A binder for this site on a cytoplasmic protein from Gammaproteobacteria faced a mixed chemical problem. The helical surface combined leucines and methionines, which favor burial, with glycines, which offer only backbone to lean on, and with charged side chains, which are costly to strip of water. A loop bearing lysines and a methionine completed the site.

Target sequence: MDRELAEKTSLLALKIGAAMDNNLALIKDGCSEQEFKNYQQATGKVMGELLTSFMNPIYEQHPSLKPKKMGGEYEVDPKIYK

Starting antibody Fv: VH: EVQLVQSGAEVKKPGASVKVSCKASGYTFTDYTMHWVRQAPGQGLEWIGYILPRNGYTTYRRKFQGRVTMTADTSTSTVYMELSSLRSEDTAVYYCARPLDDYPFSPEFEYWGQGTLVTVSS VL: DVQVTQSPSSLSASVGDRVTITCRSSQSVEGWFGTTGLSWYLHKPGKAPQLLIYEVSDRASGVPDRFSGSGSGTDFTLTISSLQPEDFATYYCQQTAWEPVTFGQGTKVEIK

Backbone model:
């Protein structure tokens, strides 16, 4: 995967992660404790696969795209999380 | 009840390797990352890295990259940490730790093993 | 790496005292997707660390309400409102917003 496509794909993964996390916060506020716990666990599994199967292979191939929060050098525009 | 039970203390010579086990029970082993944290005598806590048992993915702190290997055996719910090329500064208590939840990005360690003392001396 | 620095490094106090420990990070510890990756642990010799506070201010299960956390950005505080005999220990803050995960150097709370 060339760097330009890899960058777009990495940014998409970050947007997906943010959307999943935002939705979990809505579920926490609007659902029973048991329903929240079920979706919290489900969200965690999805985020684990997003990180290990989708994001990390990009950063192994293109280390310059690795976000600073993961120990890389890539500056992520915070607007991507909106 | 979540429990993490580690293997016993080890005494090693410089240049050797050590493999510490952490057997988990009381939760779905494959859903949570397992982290390793150490404390050298008179020092604070130092994070080493983690493994996700579901797929075997590992992340190691850069200073340990190349010397540490983590593996998981899902049939026994056991994680192993092997540290090679031991030096005296690797003398520490080594802990396995499981995060509060299965969210992989911001782990807070709710459950800890009892610790394993590894002593490296000539 | 993101450094977290505790203050003070040690303190002496009596049972019943109010104790305040601060933690300062070298960068903001806003975690992924809007969480704040700052937690506090209690550690006694010969025992595993015990999670006290996570997400700045949330108490872990079974932690008494005399323990409270606050702060934002780079500056965080653990407060023990009325020190008990079992609270004499070393306290660590931890940031989890940045890899590698890092701990403060510790604050030893001793009997005066």
């Amino acid at each position: 995967m060339d760097r330009e496509l890899a960058e777009k794909t990495s940014l998409l993964a970050l947007k997906i992660g943010a959307a999943m996390d935002n939705n979990l916060a809505l579920i926490k506020d609007g659902c029973s404790e048991q329903e929240f716990k079920n979706y919290q666990q489900a969200t965690g599994k999805v985020m684990g696969e997003l990180l290990t199967s989708f994001m990390n292979p990009i950063y192994e191939q293109h280390p310059s795209l690795k976000p600073k929060k993961m120990g890389g050098e890539y500056e992520v525009d915070p607007k991507i999380y909106k | 009840e979540v429990q993490l039970v580690q293997s016993g203390a080890e005494v090693k010579k410089p240049g050797a390797s050590v493999k510490v086990s952490c057997k988990a029970s009381g939760y779905t082993f494959t859903d949570y990352t397992m982290h390793w944290v150490r404390q050298a005598p008179g020092q604070g806590l130092e994070w080493i890295g983690y493994i996700l048992p579901r797929n075997g993915y590992t992340t190691y702190r850069r200073k340990f990259q190349g010397r540490v290997t983590m593996t998981a055996d899902t049939s026994t719910s056991t994680v192993y940490m092997e540290l090679s090329s031991l030096r005296s500064e690797d003398t520490a208590v080594y802990y396995c730790a499981r995060p509060l939840d299965d969210y992989p990005f911001s782990p807070e360690f709710e459950y800890w093993g009892q610790g394993t003392l590894v002593t490296v001396s000539s | 790496d993101v450094q977290v620095t505790q203050s003070p490094s040690s303190l002496s106090a009596s049972v019943g005292d109010r104790v305040t420990i601060t933690c300062r990070s070298s960068q903001s510890v806003e975690g992924w997707f809007g969480t704040t990756g700052l937690s506090w642990y209690l550690h006694k010799p010969g025992k595993a660390p015990q999670l006290l506070i996570y997400e700045v201010s949330d108490r872990a299960s079974g932690v008494p309400d005399r323990f409270s956390g606050s702060g934002s950005g780079t500056d965080f505080t653990l407060t023990i409102s009325s020190l008990q005999p079992e609270d004499f220990a070393t306290y660590y803050c931890q940031q989890t917003a940045w890899e590698p995960v890092t701990f403060g150097q510790g604050t030893k709370v001793e009997i005066k």

All structures and effects on binding described here were computed, so they are at best plausible estimates, and none was measured. Binder residues carry the prefix HC or LC for heavy or light chain, and unprefixed residues belong to the target. Numbering runs sequentially along each chain.

In round 1, HC Asp102Pro scored above the starting design and became the running best. The aspartate in CDR-H3 had rested against Gln41 and Gly44, and the proline kept those contacts while also reaching Lys45. A compact, uncharged ring may have suited the flat helix surface at Gly44, and it may also have stiffened the loop.

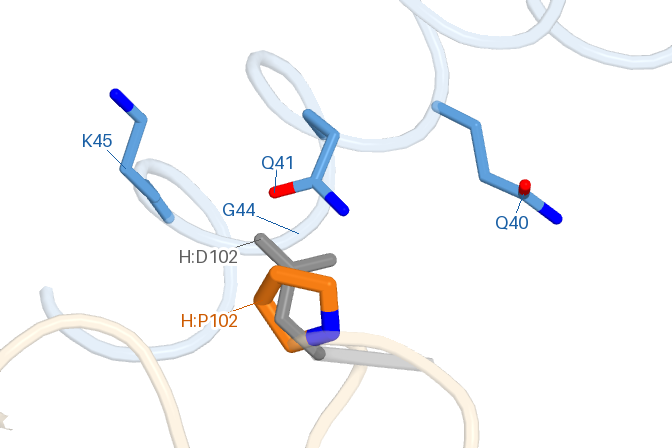
HC Asp102Pro beside Gln40, Gln41, Gly44 and Lys45, with the old side chain in gray, the new one in orange and target residues in blue. These views use one predicted model apiece and draw its polar contacts as dashes; the text follows the consensus of the predictions, so the two can differ.

Round 2 tried HC Pro102Gly + HC Pro104Val + LC Glu30Asp, which was expected to reduce affinity and was dropped. The glycine only grazed Gln40 and Gly44. HC Pro104 had covered Met47, Gly48 and Leu51, whereas the valine met just Gly44 and Gly48, and HC Tyr103 also came away from Met47. In CDR-L1, LC Asp30 preserved the backbone hydrogen bond to Lys69. Lost hydrophobic packing in CDR-H3 probably outweighed a new salt bridge between LC Asp58 and Lys28.

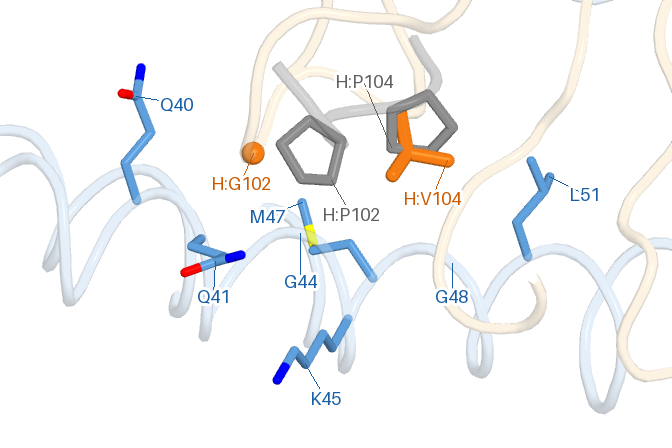
HC Pro102Gly and HC Pro104Val along the target helix from Gln40 to Leu51.

HC Asp31Ser + HC Tyr32Asn + LC Trp32Arg, in round 3, scored far below the running best. In CDR-H1, HC Asp31 had formed a salt bridge with Lys45 and HC Tyr32 a hydrogen bond to Gln41, while LC Trp32 had lain against Leu14, Met55, Pro67, Lys69 and Met70. The variant could not be placed reliably, so its contacts were unknown. Arginine seemed a poor match for that largely nonpolar patch, but its share of the loss could not be separated.

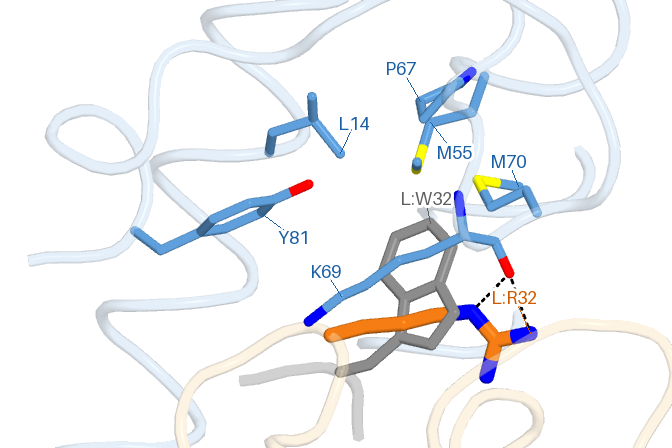
LC Trp32Arg with Leu14, Met55, Pro67, Lys69 and Met70.

With HC Arg54Lys + HC Asn55Ser + HC Pro104Val, the round 4 design was predicted to bind more weakly. In CDR-H2, lysine maintained the salt bridge to Glu49, but the shorter serine lost asparagine's hydrogen bond to Thr52. The valine held Leu51 and gave up Met47 and Gly48. Either loss could have mattered, and a new hydrogen bond and packing between HC Asp101 and Gln40 apparently did not compensate.

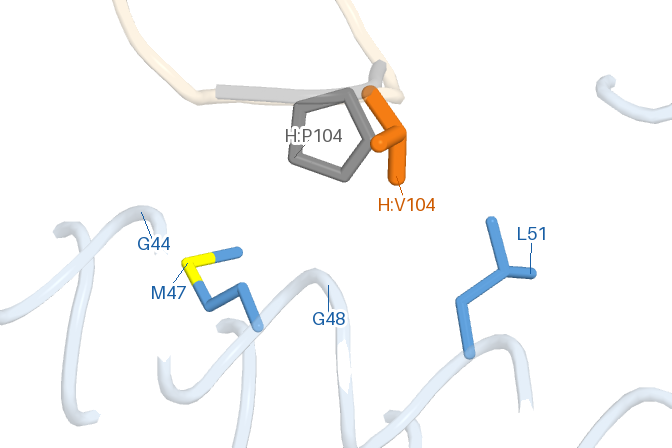
HC Pro104Val facing Gly44, Met47, Gly48 and Leu51.

Round 5 combined HC Leu52Asp + HC Tyr103Phe + LC Trp32Tyr and was far inferior by the score. HC Asp52 still touched Thr52, but it put a charge where leucine had been, plausibly at a cost in desolvation. HC Phe103 kept Met47 and lacked the hydroxyl that had bonded to Asp21. LC Tyr32 gained Tyr81 and hydrogen bonds to the backbone of Lys69 and Met70, while leaving Leu14 and Met55. Hydrogen bonds from CDR-H2 to Thr52 and Asn56 also disappeared, so no single cause stood out.

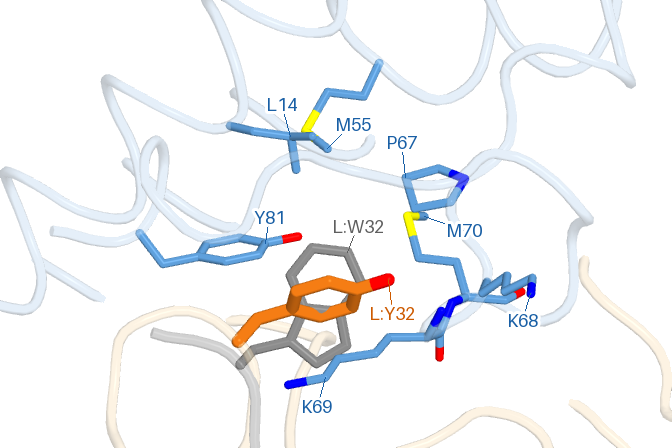
LC Trp32Tyr with Leu14, Met55, Tyr81 and the target loop from Pro67 to Met70.

The lone substitution of round 6, LC Ala97Gln, was expected to hurt greatly. This CDR-L3 alanine had only brushed Lys69, yet with glutamine the complex had no dependable predicted arrangement. So light a contact did not explain the result, although there may have been no room for a longer side chain.

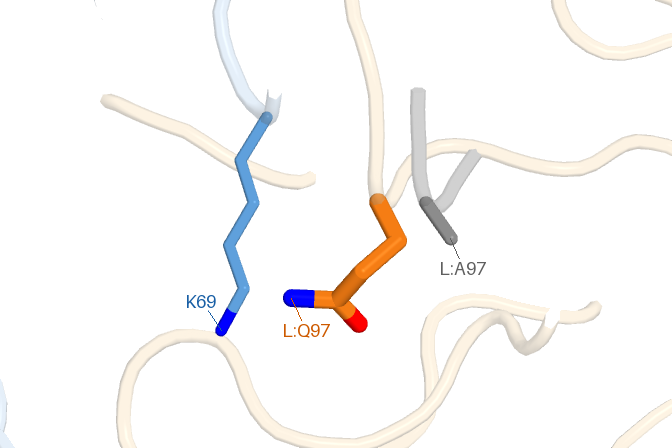
LC Ala97Gln next to Lys69.

In round 7, LC Glu99Val scored below the running best. Both residues made the same backbone-to-backbone hydrogen bond with Lys69 and leaned on Met70, so the contacts offered no explanation. Glutamate's charge may have been useful near the lysines of the target loop.

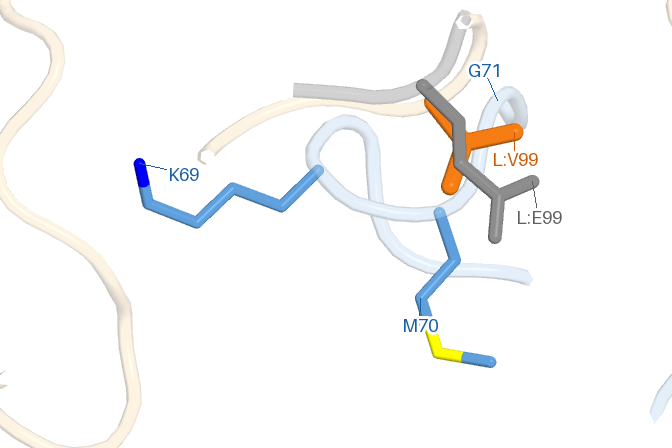
LC Glu99Val alongside Lys69, Met70 and Gly71.

LC Gly31Arg, in round 8, scored about level with the running best and was not kept. Glycine and arginine alike only skimmed Lys69, which suggested that this CDR-L1 position had space for a large side chain but gained nothing from this one.

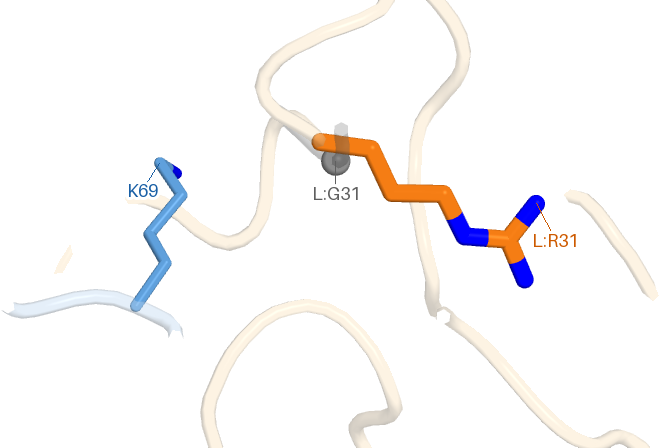
LC Gly31Arg near Lys69.

Round 9 brought HC Arg54Thr + LC Phe33Ile + LC Glu99Asp, expected to reduce affinity sharply. The original residues had supplied, respectively, the Glu49 salt bridge, a ring spanning Gly17, Ala18, Asp21, Met47 and Tyr81, and the hold on Lys69 and Met70. No trustworthy binding geometry emerged for the variant. Disturbing several parts of the interface at once may have been too much.

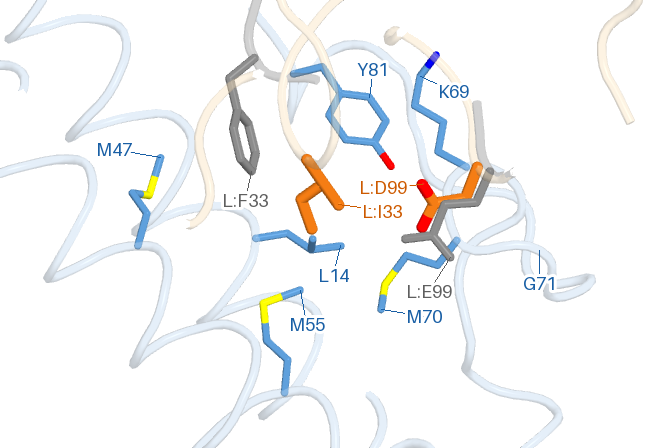
LC Phe33Ile and LC Glu99Asp, laid onto the earlier design's pose, with Leu14, Met47, Lys69, Met70 and Tyr81.

In round 10, HC Leu52Tyr + LC Trp32Phe + LC Gly34Leu was predicted to bind more tightly, and all three joined HC Pro102 in the running best. HC Tyr52 kept Thr52 and extended over Gly48, where the absence of a side chain lets a ring approach the helix. LC Phe32 retained the tryptophan's partners except Met55. LC Leu34 reached Asn22 from a position that had made no lasting contact, and LC Phe33 picked up Leu14. Broader packing was the likely benefit, though the credit belonged to the set.

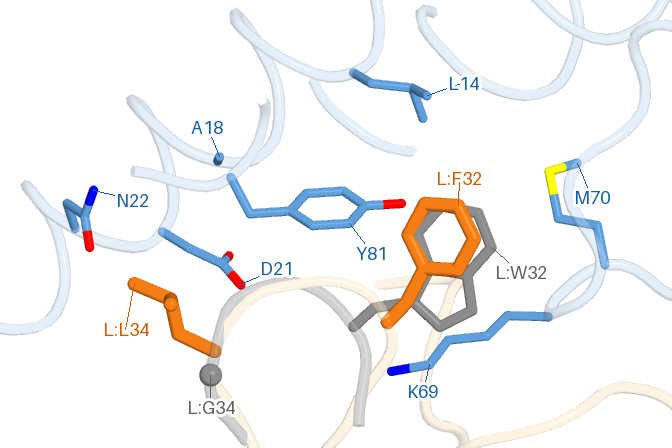
LC Trp32Phe and LC Gly34Leu with Leu14, Ala18, Asn22, Lys69 and Met70.

Round 11 tested HC Pro104Val alone, and it scored far below the new running best. Valine stayed on Gly48 and Leu51 but lost Met47. Its neighbors shifted too, with HC Pro102 leaving Lys45 and HC Tyr103 leaving Asp21. The proline thus seemed both to cover Met47 and to set the shape of CDR-H3. Valine had also missed Met47 in rounds 2 and 4, where the penalty was smaller in different sequence contexts.

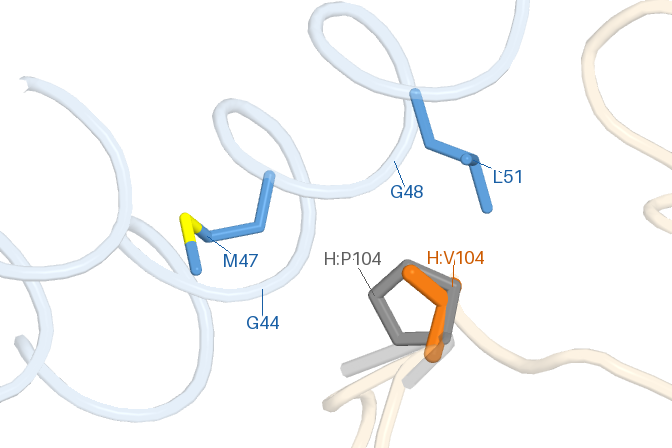
HC Pro104Val shown against Gly44, Met47, Gly48 and Leu51.

HC Arg54Tyr + HC Pro102Phe + HC Pro104Val, in round 12, was greatly inferior by the score. Tyrosine replaced the Glu49 salt bridge with a glancing contact, phenylalanine held Gln41 and Gly44 without Lys45, and valine again missed Met47. HC Tyr32 lost its bond to Gln41, and HC Tyr52 slipped off Gly48. Because the valine had been so costly alone, little could be concluded about its companions.

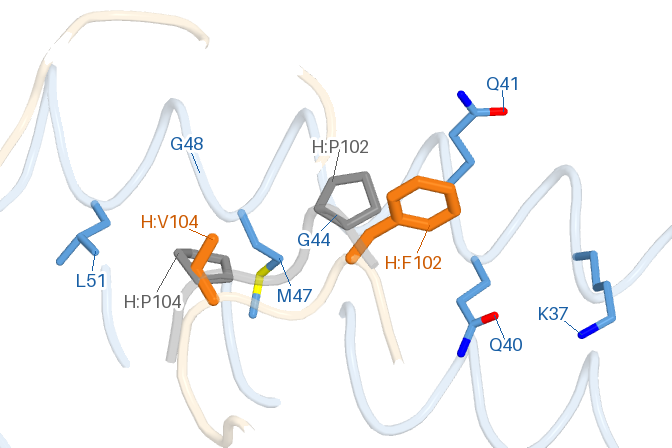
HC Pro102Phe and HC Pro104Val with Gln40, Gln41, Gly44, Met47, Gly48 and Leu51.

In round 13, HC Tyr52Ile was expected to hurt. Isoleucine, like the original leucine, touched Thr52 without covering Gly48, and the hydrogen bond from HC Tyr57 to Asn56 was lost. This isolated comparison favored tyrosine, probably for the reach of its flat ring.

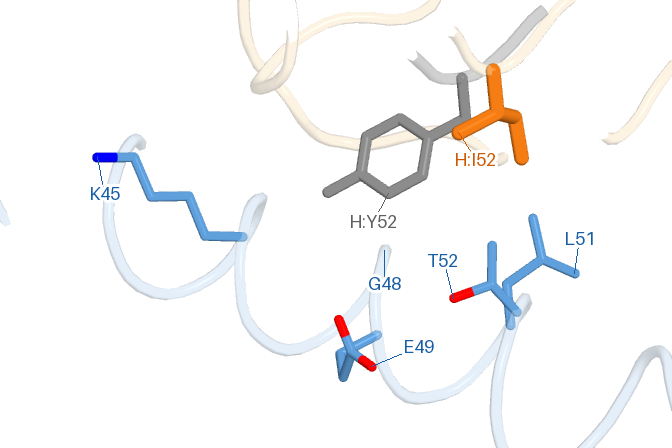
HC Tyr52Ile opposite Gly48, Glu49, Leu51 and Thr52.

The round 14 design, HC Tyr32Asn + HC Pro102Lys + LC Glu99Gln, was predicted to bind much more weakly. The asparagine no longer reached Gln41, and the lysine settled on Gln40 instead of the proline's patch. The whole Fv shifted, with HC Tyr103 moving from Asp21 to Gln40 and HC Tyr52 leaving Gly48. LC Gln99 reproduced the glutamate's contacts, which pointed toward the heavy chain, although round 7 had shown that this light-chain position could matter without a visible change.

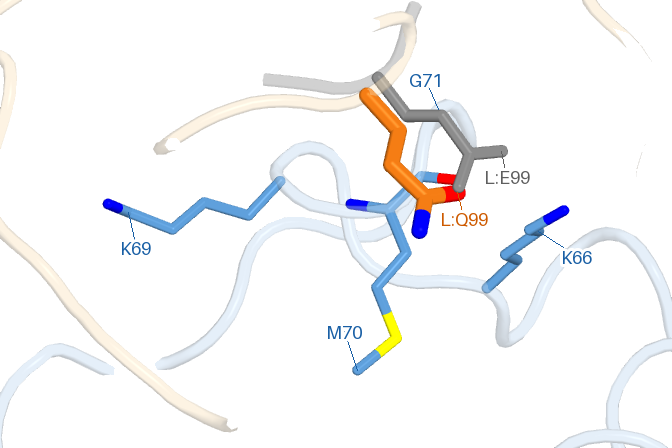
LC Glu99Gln with Lys66, Lys69, Met70 and Gly71.

Round 15 introduced HC Asn55Lys + HC Tyr103Asn + LC Thr35Leu, which was superior by the score and became the running best. The lysine traded a hydrogen bond to Thr52 for packing on it, and bonded to Ser53, as suits a long hydrocarbon stem with a polar tip. HC Asn103 kept Met47 and released Asp21, so that hydrogen bond was evidently dispensable here. LC Leu35 had no persistent contact where threonine had grazed Asp21. HC Phe105 gained Met70, while HC Pro102 lost Lys45. The new contacts may have driven the gain, but no substitution was isolated.

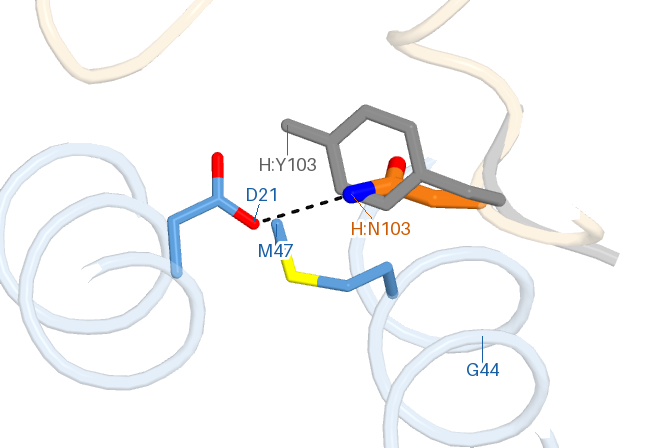
HC Tyr103Asn with Asp21, Gly44 and Met47.

HC Tyr57His, in round 16, was expected to leave affinity about unchanged and was not adopted. The tyrosine had spanned Leu51, Thr52 and Asn56, whereas histidine met only Thr52. The extra coverage apparently contributed little.

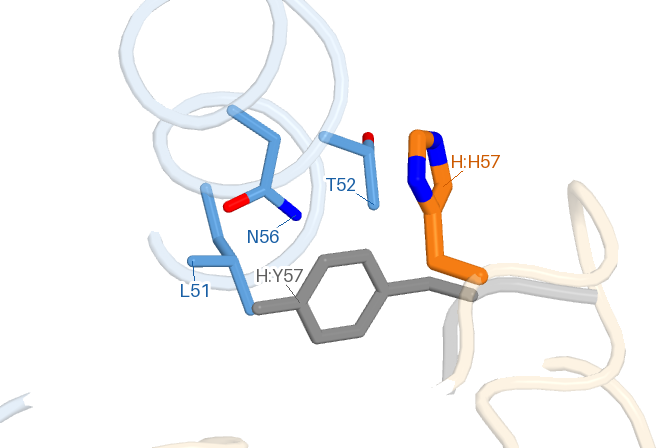
HC Tyr57His beside Leu51, Thr52 and Asn56.

In round 17, LC Phe33Leu was roughly equal by the score, and phenylalanine stayed. Leucine kept Leu14, Gly17 and Ala18 but fell short of Met47 and Tyr81. New packing of LC Phe32 on Met70 and LC Leu34 on Asp21 may have made up the difference.

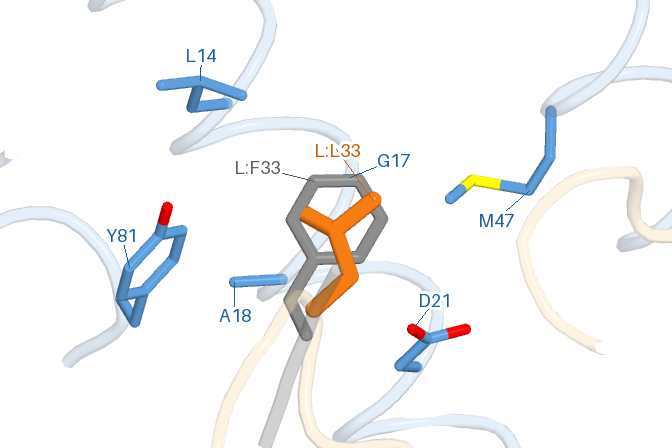
LC Phe33Leu among Leu14, Gly17, Ala18, Met47 and Tyr81.

Round 18 tried HC Arg54Thr + LC Phe33Val + LC Trp98Glu, which was expected neither to help nor to hurt appreciably, and the running best stood. By then the arginine was bonding to the backbone of Lys45 rather than pairing with Glu49, and threonine gave up that contact. Valine touched only Ala18 and Asp21. Glutamate lay against Lys68 and Lys69 as tryptophan had, and its complementary charge may have offset the losses. Similar changes at HC 54 and LC 33 had accompanied a large drop in round 9, so the background or the third substitution probably mattered.

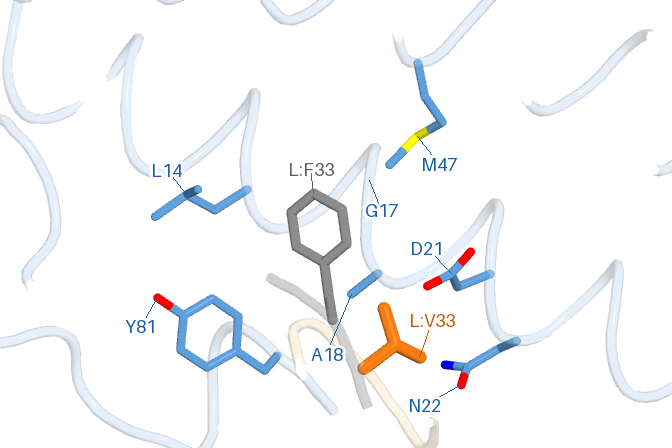
LC Phe33Val with Leu14, Ala18, Asp21, Met47 and Tyr81.

The best design overall came from round 15 and scored far above the start, with a confidently predicted interface. It carried HC Leu52Tyr + HC Asn55Lys + HC Asp102Pro + HC Tyr103Asn + LC Trp32Phe + LC Gly34Leu + LC Thr35Leu.

Final sequence: VH: EVQLVQSGAEVKKPGASVKVSCKASGYTFTDYTMHWVRQAPGQGLEWIGYIYPRKGYTTYRRKFQGRVTMTADTSTSTVYMELSSLRSEDTAVYYCARPLDPNPFSPEFEYWGQGTLVTVSS VL: DVQVTQSPSSLSASVGDRVTITCRSSQSVEGFFLLTGLSWYLHKPGKAPQLLIYEVSDRASGVPDRFSGSGSGTDFTLTISSLQPEDFATYYCQQTAWEPVTFGQGTKVEIK

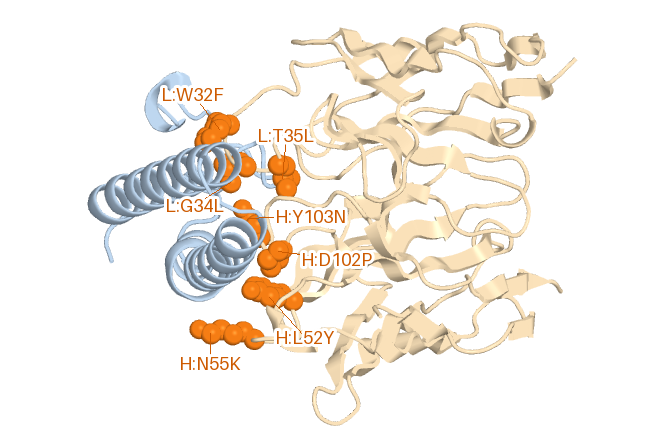
The whole final complex, with the target in pale blue, the binder in pale orange and side chains that differ from the start as orange spheres.

Taken together, the predictions favored close, mostly nonpolar coverage of the target helix from Gln41 to Met55. CDR-H3 supplied the center, with compact, rigid prolines at HC 102 over Gly44 and HC 104 over Met47, Gly48 and Leu51, and with HC Phe105 against Met47, Leu51, Met55 and Met70. Around them, the preferred design had an aromatic ring at HC 52, a tyrosine at HC 32 bonding to Gln41, and a long side chain with a polar tip at HC 55. On the light chain, the predictions favored hydrophobic residues at LC 32 to 34, a small residue at LC 97, and glutamate at LC 99, whose backbone paired with Lys69. HC 54, HC 57, LC 31, LC 33 and LC 98 each tolerated change in at least one setting.

The clearest things to avoid were valine at HC 104 or LC 99, glutamine at LC 97 and isoleucine at HC 52, each disfavored on its own, along with the original aspartate at HC 102. Charged residues at HC 52 or LC 32, lysine at HC 102 and asparagine at HC 32 also looked unfavorable, though only on the evidence of combined substitutions.